Engineer: The surface this antibody Fv covers is a glutamate-rich patch of helices and loops, with a few exposed hydrophobic side chains, on a helix-hairpin-helix DNA-binding motif class 1 domain-containing protein from Thioalkalivibrio.

The target is: MALGLSLGSPVTAGEQVPVNVNSAPLEELVTLSNVGEVTARAILEHREEHGDFESVQALTEVSGIGERTVEMNLDRIELE

The starting design is: VH: EVTLKESGPALVKPTQTLTLTCTFSGFSLATGKGGGGWIRQPPGKALEWLANIYRRDRKAYNPSLKNRLTISKDTSKNQVVLTMTNMDPVDTATYYCARVRLETFDVWGQGTMVTVSS VL: DIQMTQSPSSLSASVGDRVTITCLASEDILNFLAWYQQKPGKAPKLLIYAADTLQSGVPSRFSGSGSGTDYTLTISSLQPEDFATYYCQQYLREPYTFGGGTKVEIK

The two are predicted to dock like this:
């Protein structure tokens, strides 16, 4: 049963799924490492206030996101 | 002040397609912060989310209705449009449009009652 | 789908009473919860978002609390204009489901 079917935690092997920070819903944003409710909401606020992120490093303009958070998620973050 | 106004038919026959238009005033869909959404409420019942359209034209639909719904926006007319196919008497409800901000509905239209009957 | 269960379905209270309405999510919604007030014949009005943040212009007698699956709307001193039906809504995951509503009647 569990071999062909992931139950909860093991299904996160797909956590390498890209997250488009310019269009992703809250459900996807909170899958980023070090990004919880407050930080995910801050990403949405940035998108609404300033428009699209023009680079991956522009995420550091968001309150609660530093270079370490960007580096932790670098292989998942997409802009388009 | 931001206001929204729904327009469309009050009466629709079963199997027909419903088209509802939401016109935004005091907020630009082209340049403003946020998007549009639709929510319905059958008489005496709870609210049901239908669809959202976002600034980047991303669309989200209630999965239980997604093969019947189409949402679009016309930024030149400052409108959001909902189309719902194959109407049935159970679809009788007040239909609201709302502005979507940070995934919540912060400004609502007054709603339009749509009755589906033969 | 995330099910939202509100309780009670209705209540009667006097002006000045403290009123508490609860909303239970079928799974953790990470504080992505909103409360709406709907008066008869009118559109809903956003009261609270992010579980505990008051929308601009909402009286301070309204407050939200909770986390995980359990959320509460409190009216600290009920006023005659608070006669309405209150809905919770989760906005973590589509479909963005509403609770069944709580009708507050003034005695």
């Amino acid at each position: 049963m569990a071999l062909g079917l992931s139950l909860g935690s093991p299904v996160t092997a797909g956590e390498q799924v890209p997250v488009n920070v310019n269009s992703a819903p809250l459900e996807e944003l909170v899958t980023l490492s070090n990004v919880g409710e407050v930080t995910a909401r801050a990403i949405l606020e940035h998108r609404e206030e300033h428009g699209d992120f023009e680079s991956v490093q522009a995420l550091t303009e968001v309150s609660g996101i530093g270079e370490r958070t960007v580096e932790m998620n670098l292989d998942r973050i997409e802009l388009e | 002040e931001v206001t929204l106004k729904e327009s469309g038919p009050a009466l629709v026959k079963p199997t027909q397609t419903l088209t509802l238009t939401c016109t935004f005033s005091g907020f630009s869909l082209a340049t403003g912060k946020g998007g549009g959404g639709w929510i319905r409420q059958p008489p005496g019942k709870a609210l049901e989310w239908l669809a959202n359209i976002y600034r980047r034209d991303r669309k989200a639909y209630n999965p239980s209705l997604k093969n019947r719904l189409t949402i679009s926006k016309d930024t030149s007319k400052n409108q959001v449009v909902l189309t719902m196919t194959n109407m049935d008497p159970v679809d009788t409800a007040t239909y609201y449009c709302a502005r979507v901000r940070l995934e919540t509905f912060d400004v609502w239209g007054q709603g339009t009652m749509v009755t589906v009957s033969s | 789908d995330i099910q939202m269960t509100q309780s009670p379905s209705s209540l009667s209270a006097s002006v000045g009473d403290r009123v508490t309405i609860t909303c239970l999510a079928s799974e953790d919604i990470l504080n992505f919860l909103a409360w709406y007030q709907q008066k008869p014949g009118k559109a809903p009005k956003l009261l609270i978002y992010a579980a505990d943040t008051l929308q601009s212009g909402v009286p301070s007698r309204f407050s939200g609390s909770g986390s995980g699956t359990d959320y509460t709307l409190t009216i600290s001193s009920l006023q005659p204009e608070d006669f309405a039906t209150y809905y919770c809504q989760q906005y973590l995951r589509e479909p963005y489901t509403f609770g069944g509503g709580t009708k507050v009647e003034i005695k």

Analyst: Every structure and binding effect described here is a computational prediction, not a measurement. Numbering is sequential along each chain, and antibody residues are marked heavy or light.

Engineer: What does light L92F do in CDR-L3?

Analyst: Predicted affinity rises. The leucine rests against target Glu27, while the phenylalanine also reaches target Val30, so the larger ring probably covers more hydrophobic surface. The change is kept.

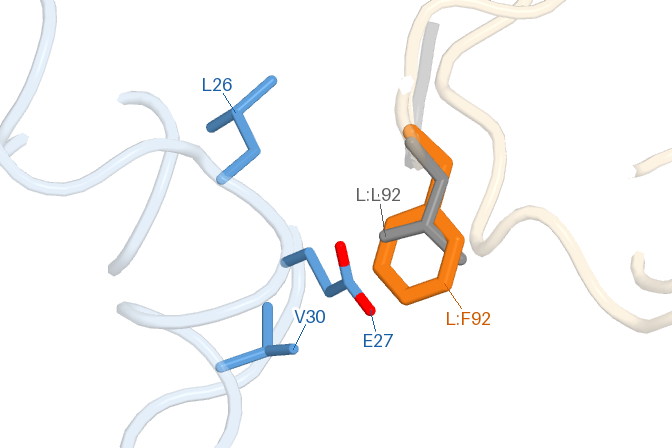
Light L92F beside target Leu26, Glu27 and Val30, with the old side chain gray, the new one orange and target residues blue. In every panel, a dashed line is a polar contact in that particular model; the text goes by what most predictions agree on, which may be fewer bonds.

Engineer: And adding heavy R56N, in CDR-H2?

Analyst: This mutant is expected to be a stronger binder and becomes the best design so far. Arginine lies against target Asn22 and forms a salt bridge with target Asp52; asparagine hydrogen-bonds to that aspartate instead. A short polar group may fit this loop better. Light Phe92 also gains contact with target Leu26.

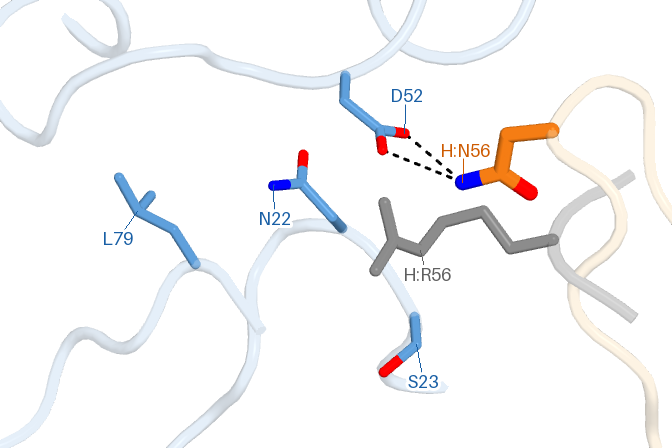
Heavy R56N with target Asn22, Ser23, Asp52 and Leu79.

Engineer: What about light R93K on top of that?

Analyst: Predicted affinity rises, and the lysine stays. Both side chains touch target Glu27, but only arginine forms a salt bridge, so the local contacts don't explain the gain. Elsewhere, heavy Arg55 picks up a hydrogen bond to the backbone of target Glu49.

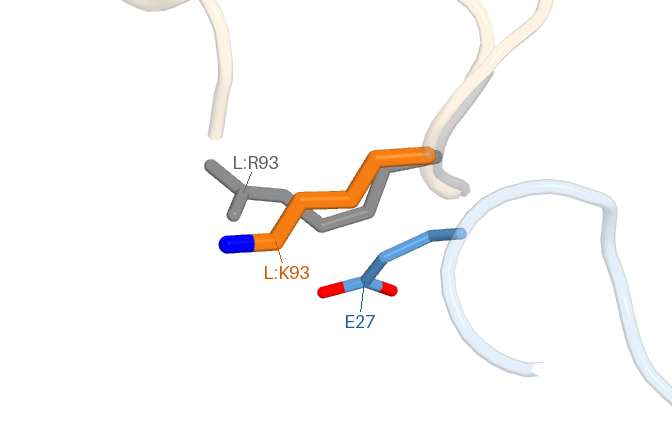
Light R93K next to target Glu27.

Engineer: How does heavy L102W fare in CDR-H3?

Analyst: Predicted affinity falls sharply, so leucine is retained. It nestles against Leu44, Glu45 and Glu48 on a target helix, with its backbone hydrogen-bonded to Glu48. Tryptophan adds a bond to that glutamate but loses target Leu44, and the antibody shifts position. The indole is probably too bulky here.

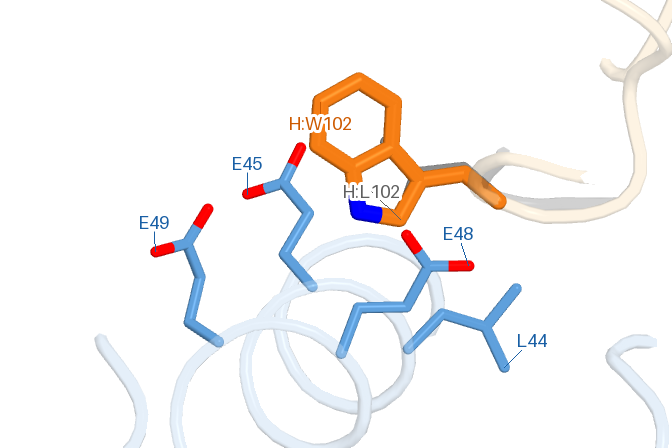
Heavy L102W with target Leu44, Glu45, Glu48 and Glu49.

Engineer: What happens with heavy K33G and G34K together?

Analyst: The mutant is expected to be a stronger binder, and both changes carry forward. Moving the lysine along CDR-H1 removes its salt bridge to target Glu49 and leaves both positions only grazing target Glu48. Heavy Arg101 loses its salt bridge to Glu48, while heavy Arg55 gains contact with target Gly51. The contacts offer no clear explanation, and neither change can be credited alone.

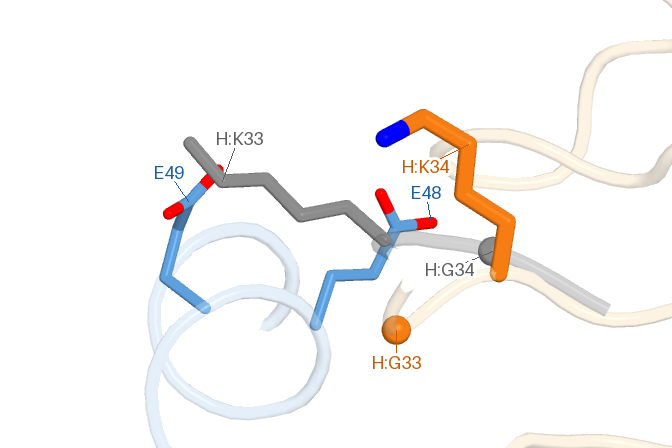
Heavy K33G and G34K near target Glu48 and Glu49.

Engineer: And heavy N56R paired with heavy L102R?

Analyst: Predicted affinity falls far below that of the best design so far. The arginines form salt bridges with target Asp52 and Glu45, respectively. However, heavy position 56 loses a hydrogen bond that it now makes to the backbone of target Asn22, and heavy position 102 loses target Leu44. Charge pairing seems a poor substitute for fit, though either change could be responsible. Neither is kept.

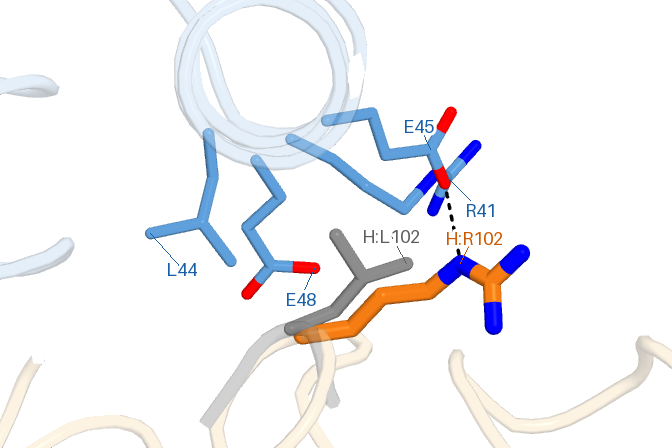
Heavy L102R with target Arg41, Leu44, Glu45 and Glu48.

Engineer: What does heavy R58N do?

Analyst: Predicted affinity is essentially unchanged, and arginine stays. Both residues touch target Ser23 and hydrogen-bond to its backbone. Asparagine removes a positive charge close to target Arg47, with no evident benefit.

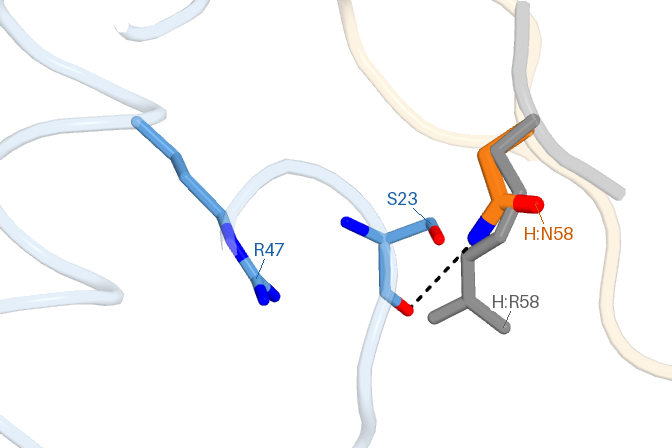
Heavy R58N beside target Ser23 and Arg47.

Engineer: How about light Y96V?

Analyst: This is expected to be a much weaker binder and is set aside. Tyrosine only brushes target Pro25, and valine makes no lasting contact. That hardly explains so large a loss; the ring may support the neighboring antibody loops.

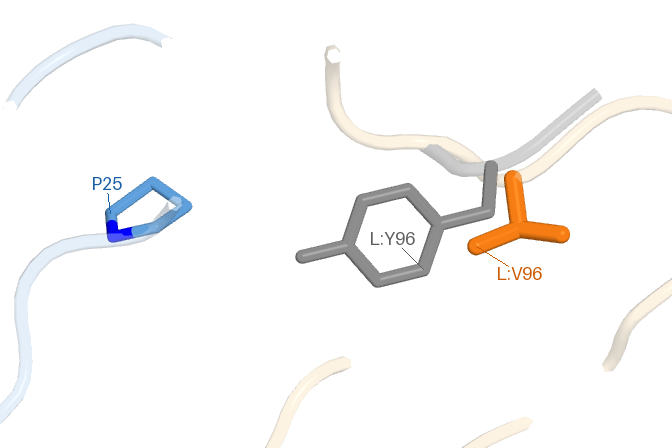
Light Y96V near target Pro25.

Engineer: And light K93P?

Analyst: Predicted affinity falls steeply, so lysine remains. Proline still touches target Glu27, but neighboring light Phe92 loses a backbone-to-backbone hydrogen bond with that residue. Proline's rigid ring may distort the loop. Heavy-chain contacts also rearrange, with heavy Asn56 losing its bond to target Asp52.

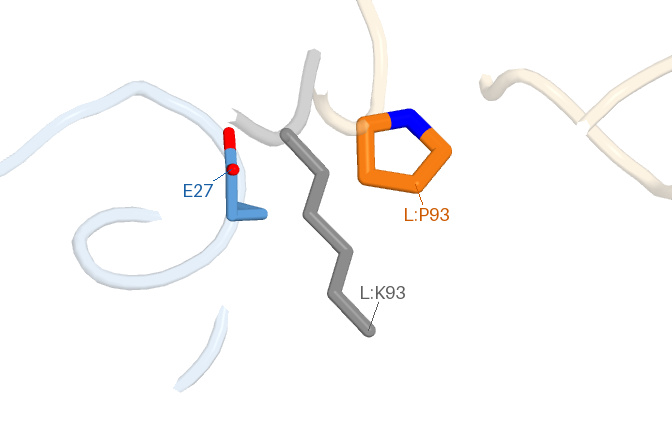
Light K93P next to target Glu27.

Engineer: What comes of heavy R55S, in CDR-H2?

Analyst: The mutant is expected to be a weaker binder and is dropped. In the best design so far, this arginine hydrogen-bonds to the backbone of target Glu48 and lies against target Gly51. Serine holds neither contact, presumably because it is too short. A new salt bridge from heavy Lys34 to target Glu48 does not make up the difference.

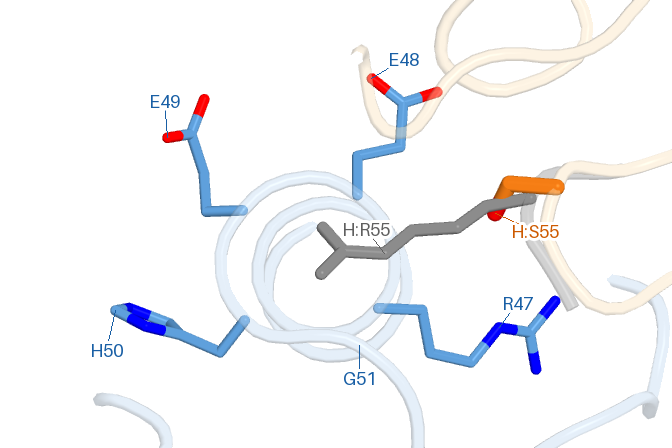
Heavy R55S with target Arg47, Glu48, Glu49, His50 and Gly51.

Engineer: What if light Y91V and F92K come together?

Analyst: Predicted affinity falls, and the pair is not kept. Valine scarcely reaches target Leu26, which the tyrosine rests on. Lysine preserves the backbone bond with target Glu27 but gives up the phenylalanine's contacts with target Leu26 and Val30. Lost hydrophobic cover is a plausible cause, though this mutant cannot separate the changes.

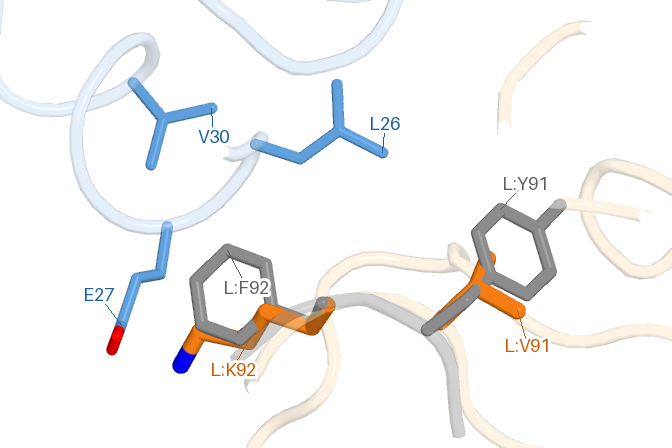
Light Y91V and F92K with target Leu26, Glu27 and Val30.

Engineer: And light Y91V alone?

Analyst: Predicted affinity stays about level with the best design so far, which keeps its tyrosine. Contact with target Leu26 fades again, while heavy Leu102 gains contact with target Arg41. This points to light F92K as the costly change in the pair.

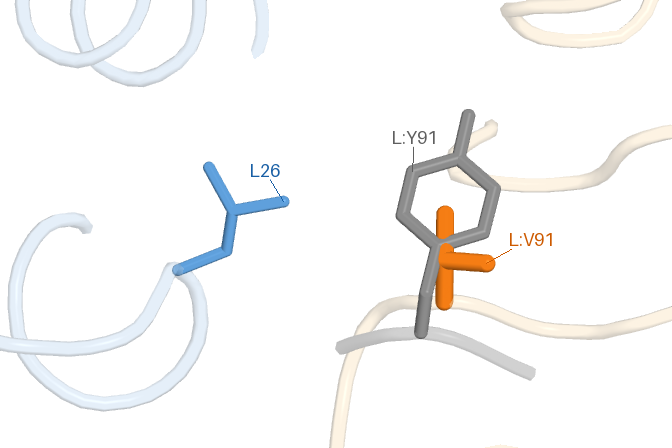
Light Y91V beside target Leu26.

Engineer: How does heavy R58K do with light Y91N?

Analyst: A much weaker binder is expected, so neither carries forward. Lysine keeps the arginine's contacts with target Ser23, while asparagine nearly loses target Leu26. Valine loses as much without penalty, so that alone is no explanation. A polar amide may be unwelcome beside the leucine, but neither change is isolated.

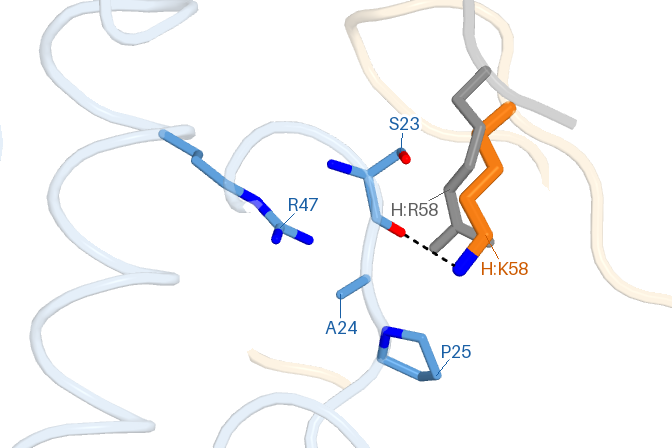
Heavy R58K with target Ser23, Ala24, Pro25 and Arg47.

Engineer: What about heavy N56R by itself?

Analyst: Predicted affinity falls a long way, and asparagine stays. Arginine trades hydrogen bonds to target Asp52 and the Asn22 backbone for a salt bridge with Asp52. Heavy Arg55 also loses its bond to the target Glu48 backbone, and light Phe92 loses target Leu26. The longer side chain appears to unsettle the wider interface.

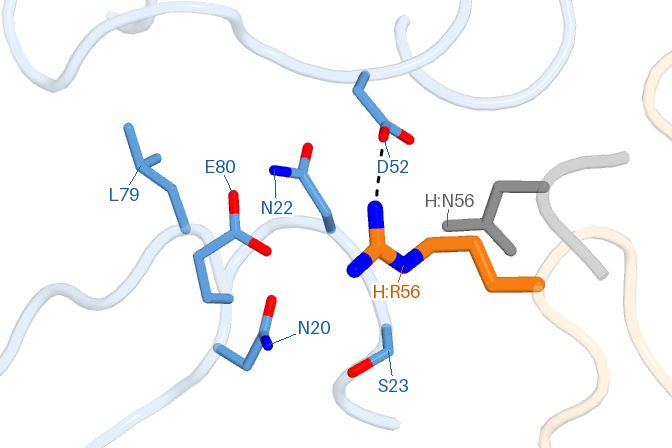
Heavy N56R among target Asn20, Asn22, Ser23, Asp52, Leu79 and Glu80.

Engineer: And heavy L102F?

Analyst: It is expected to be a far weaker binder, so leucine remains. The mutant cannot be placed reliably on the target, leaving its contacts unknown. As with tryptophan, an aromatic ring may not fit where leucine meets target Leu44, Glu45 and Glu48.

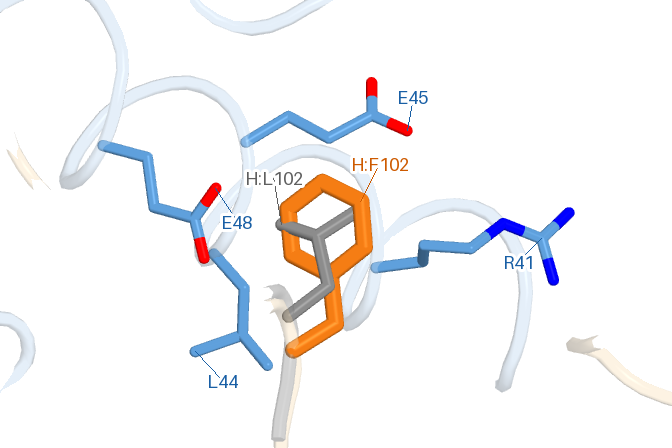
Heavy L102F with target Arg41, Leu44, Glu45 and Glu48.

Engineer: Which design is best overall?

Analyst: The one combining light L92F and R93K with heavy K33G, G34K and R56N. Its predicted affinity is far above the starting design's, and its interface is modelled with confidence.

Its sequence is: VH: EVTLKESGPALVKPTQTLTLTCTFSGFSLATGGKGGGWIRQPPGKALEWLANIYRNDRKAYNPSLKNRLTISKDTSKNQVVLTMTNMDPVDTATYYCARVRLETFDVWGQGTMVTVSS VL: DIQMTQSPSSLSASVGDRVTITCLASEDILNFLAWYQQKPGKAPKLLIYAADTLQSGVPSRFSGSGSGTDYTLTISSLQPEDFATYYCQQYFKEPYTFGGGTKVEIK

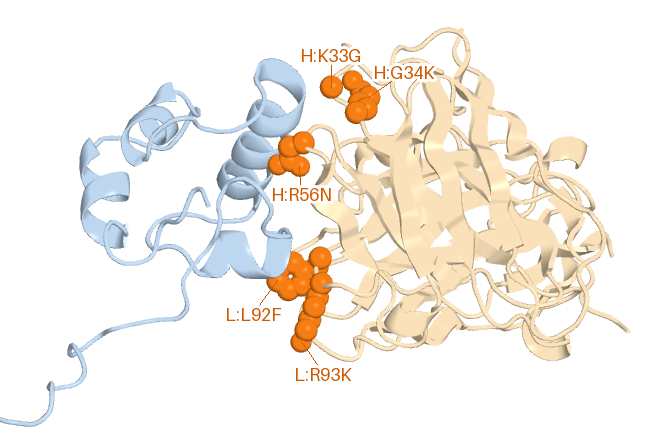
The whole final complex, with the target pale blue, the antibody pale orange and side chains that differ from the start as orange spheres.

Engineer: So what does this target want from a binder?

Analyst: The predictions favor hydrophobic side chains sized to each patch: light Phe92 over target Leu26 and Val30, and heavy Leu102 against target Leu44. Around the target's loops, they favor short, polar heavy Asn56 bonding to target Asn22 and Asp52, and long heavy Arg55 reaching the target Glu48 backbone. They also favor light Lys93, light Tyr96 and the heavy Gly33–Lys34 pair, for less clear reasons. Heavy position 58 tolerates asparagine, and light position 91 tolerates valine.

They argue against aromatic rings at heavy 102, arginine at heavy 56, proline at light 93, probably lysine at light 92, and shortening heavy Arg55 or light Tyr96. Acidic as this surface is, the predictions favor close fit and backbone hydrogen bonds over extra salt bridges.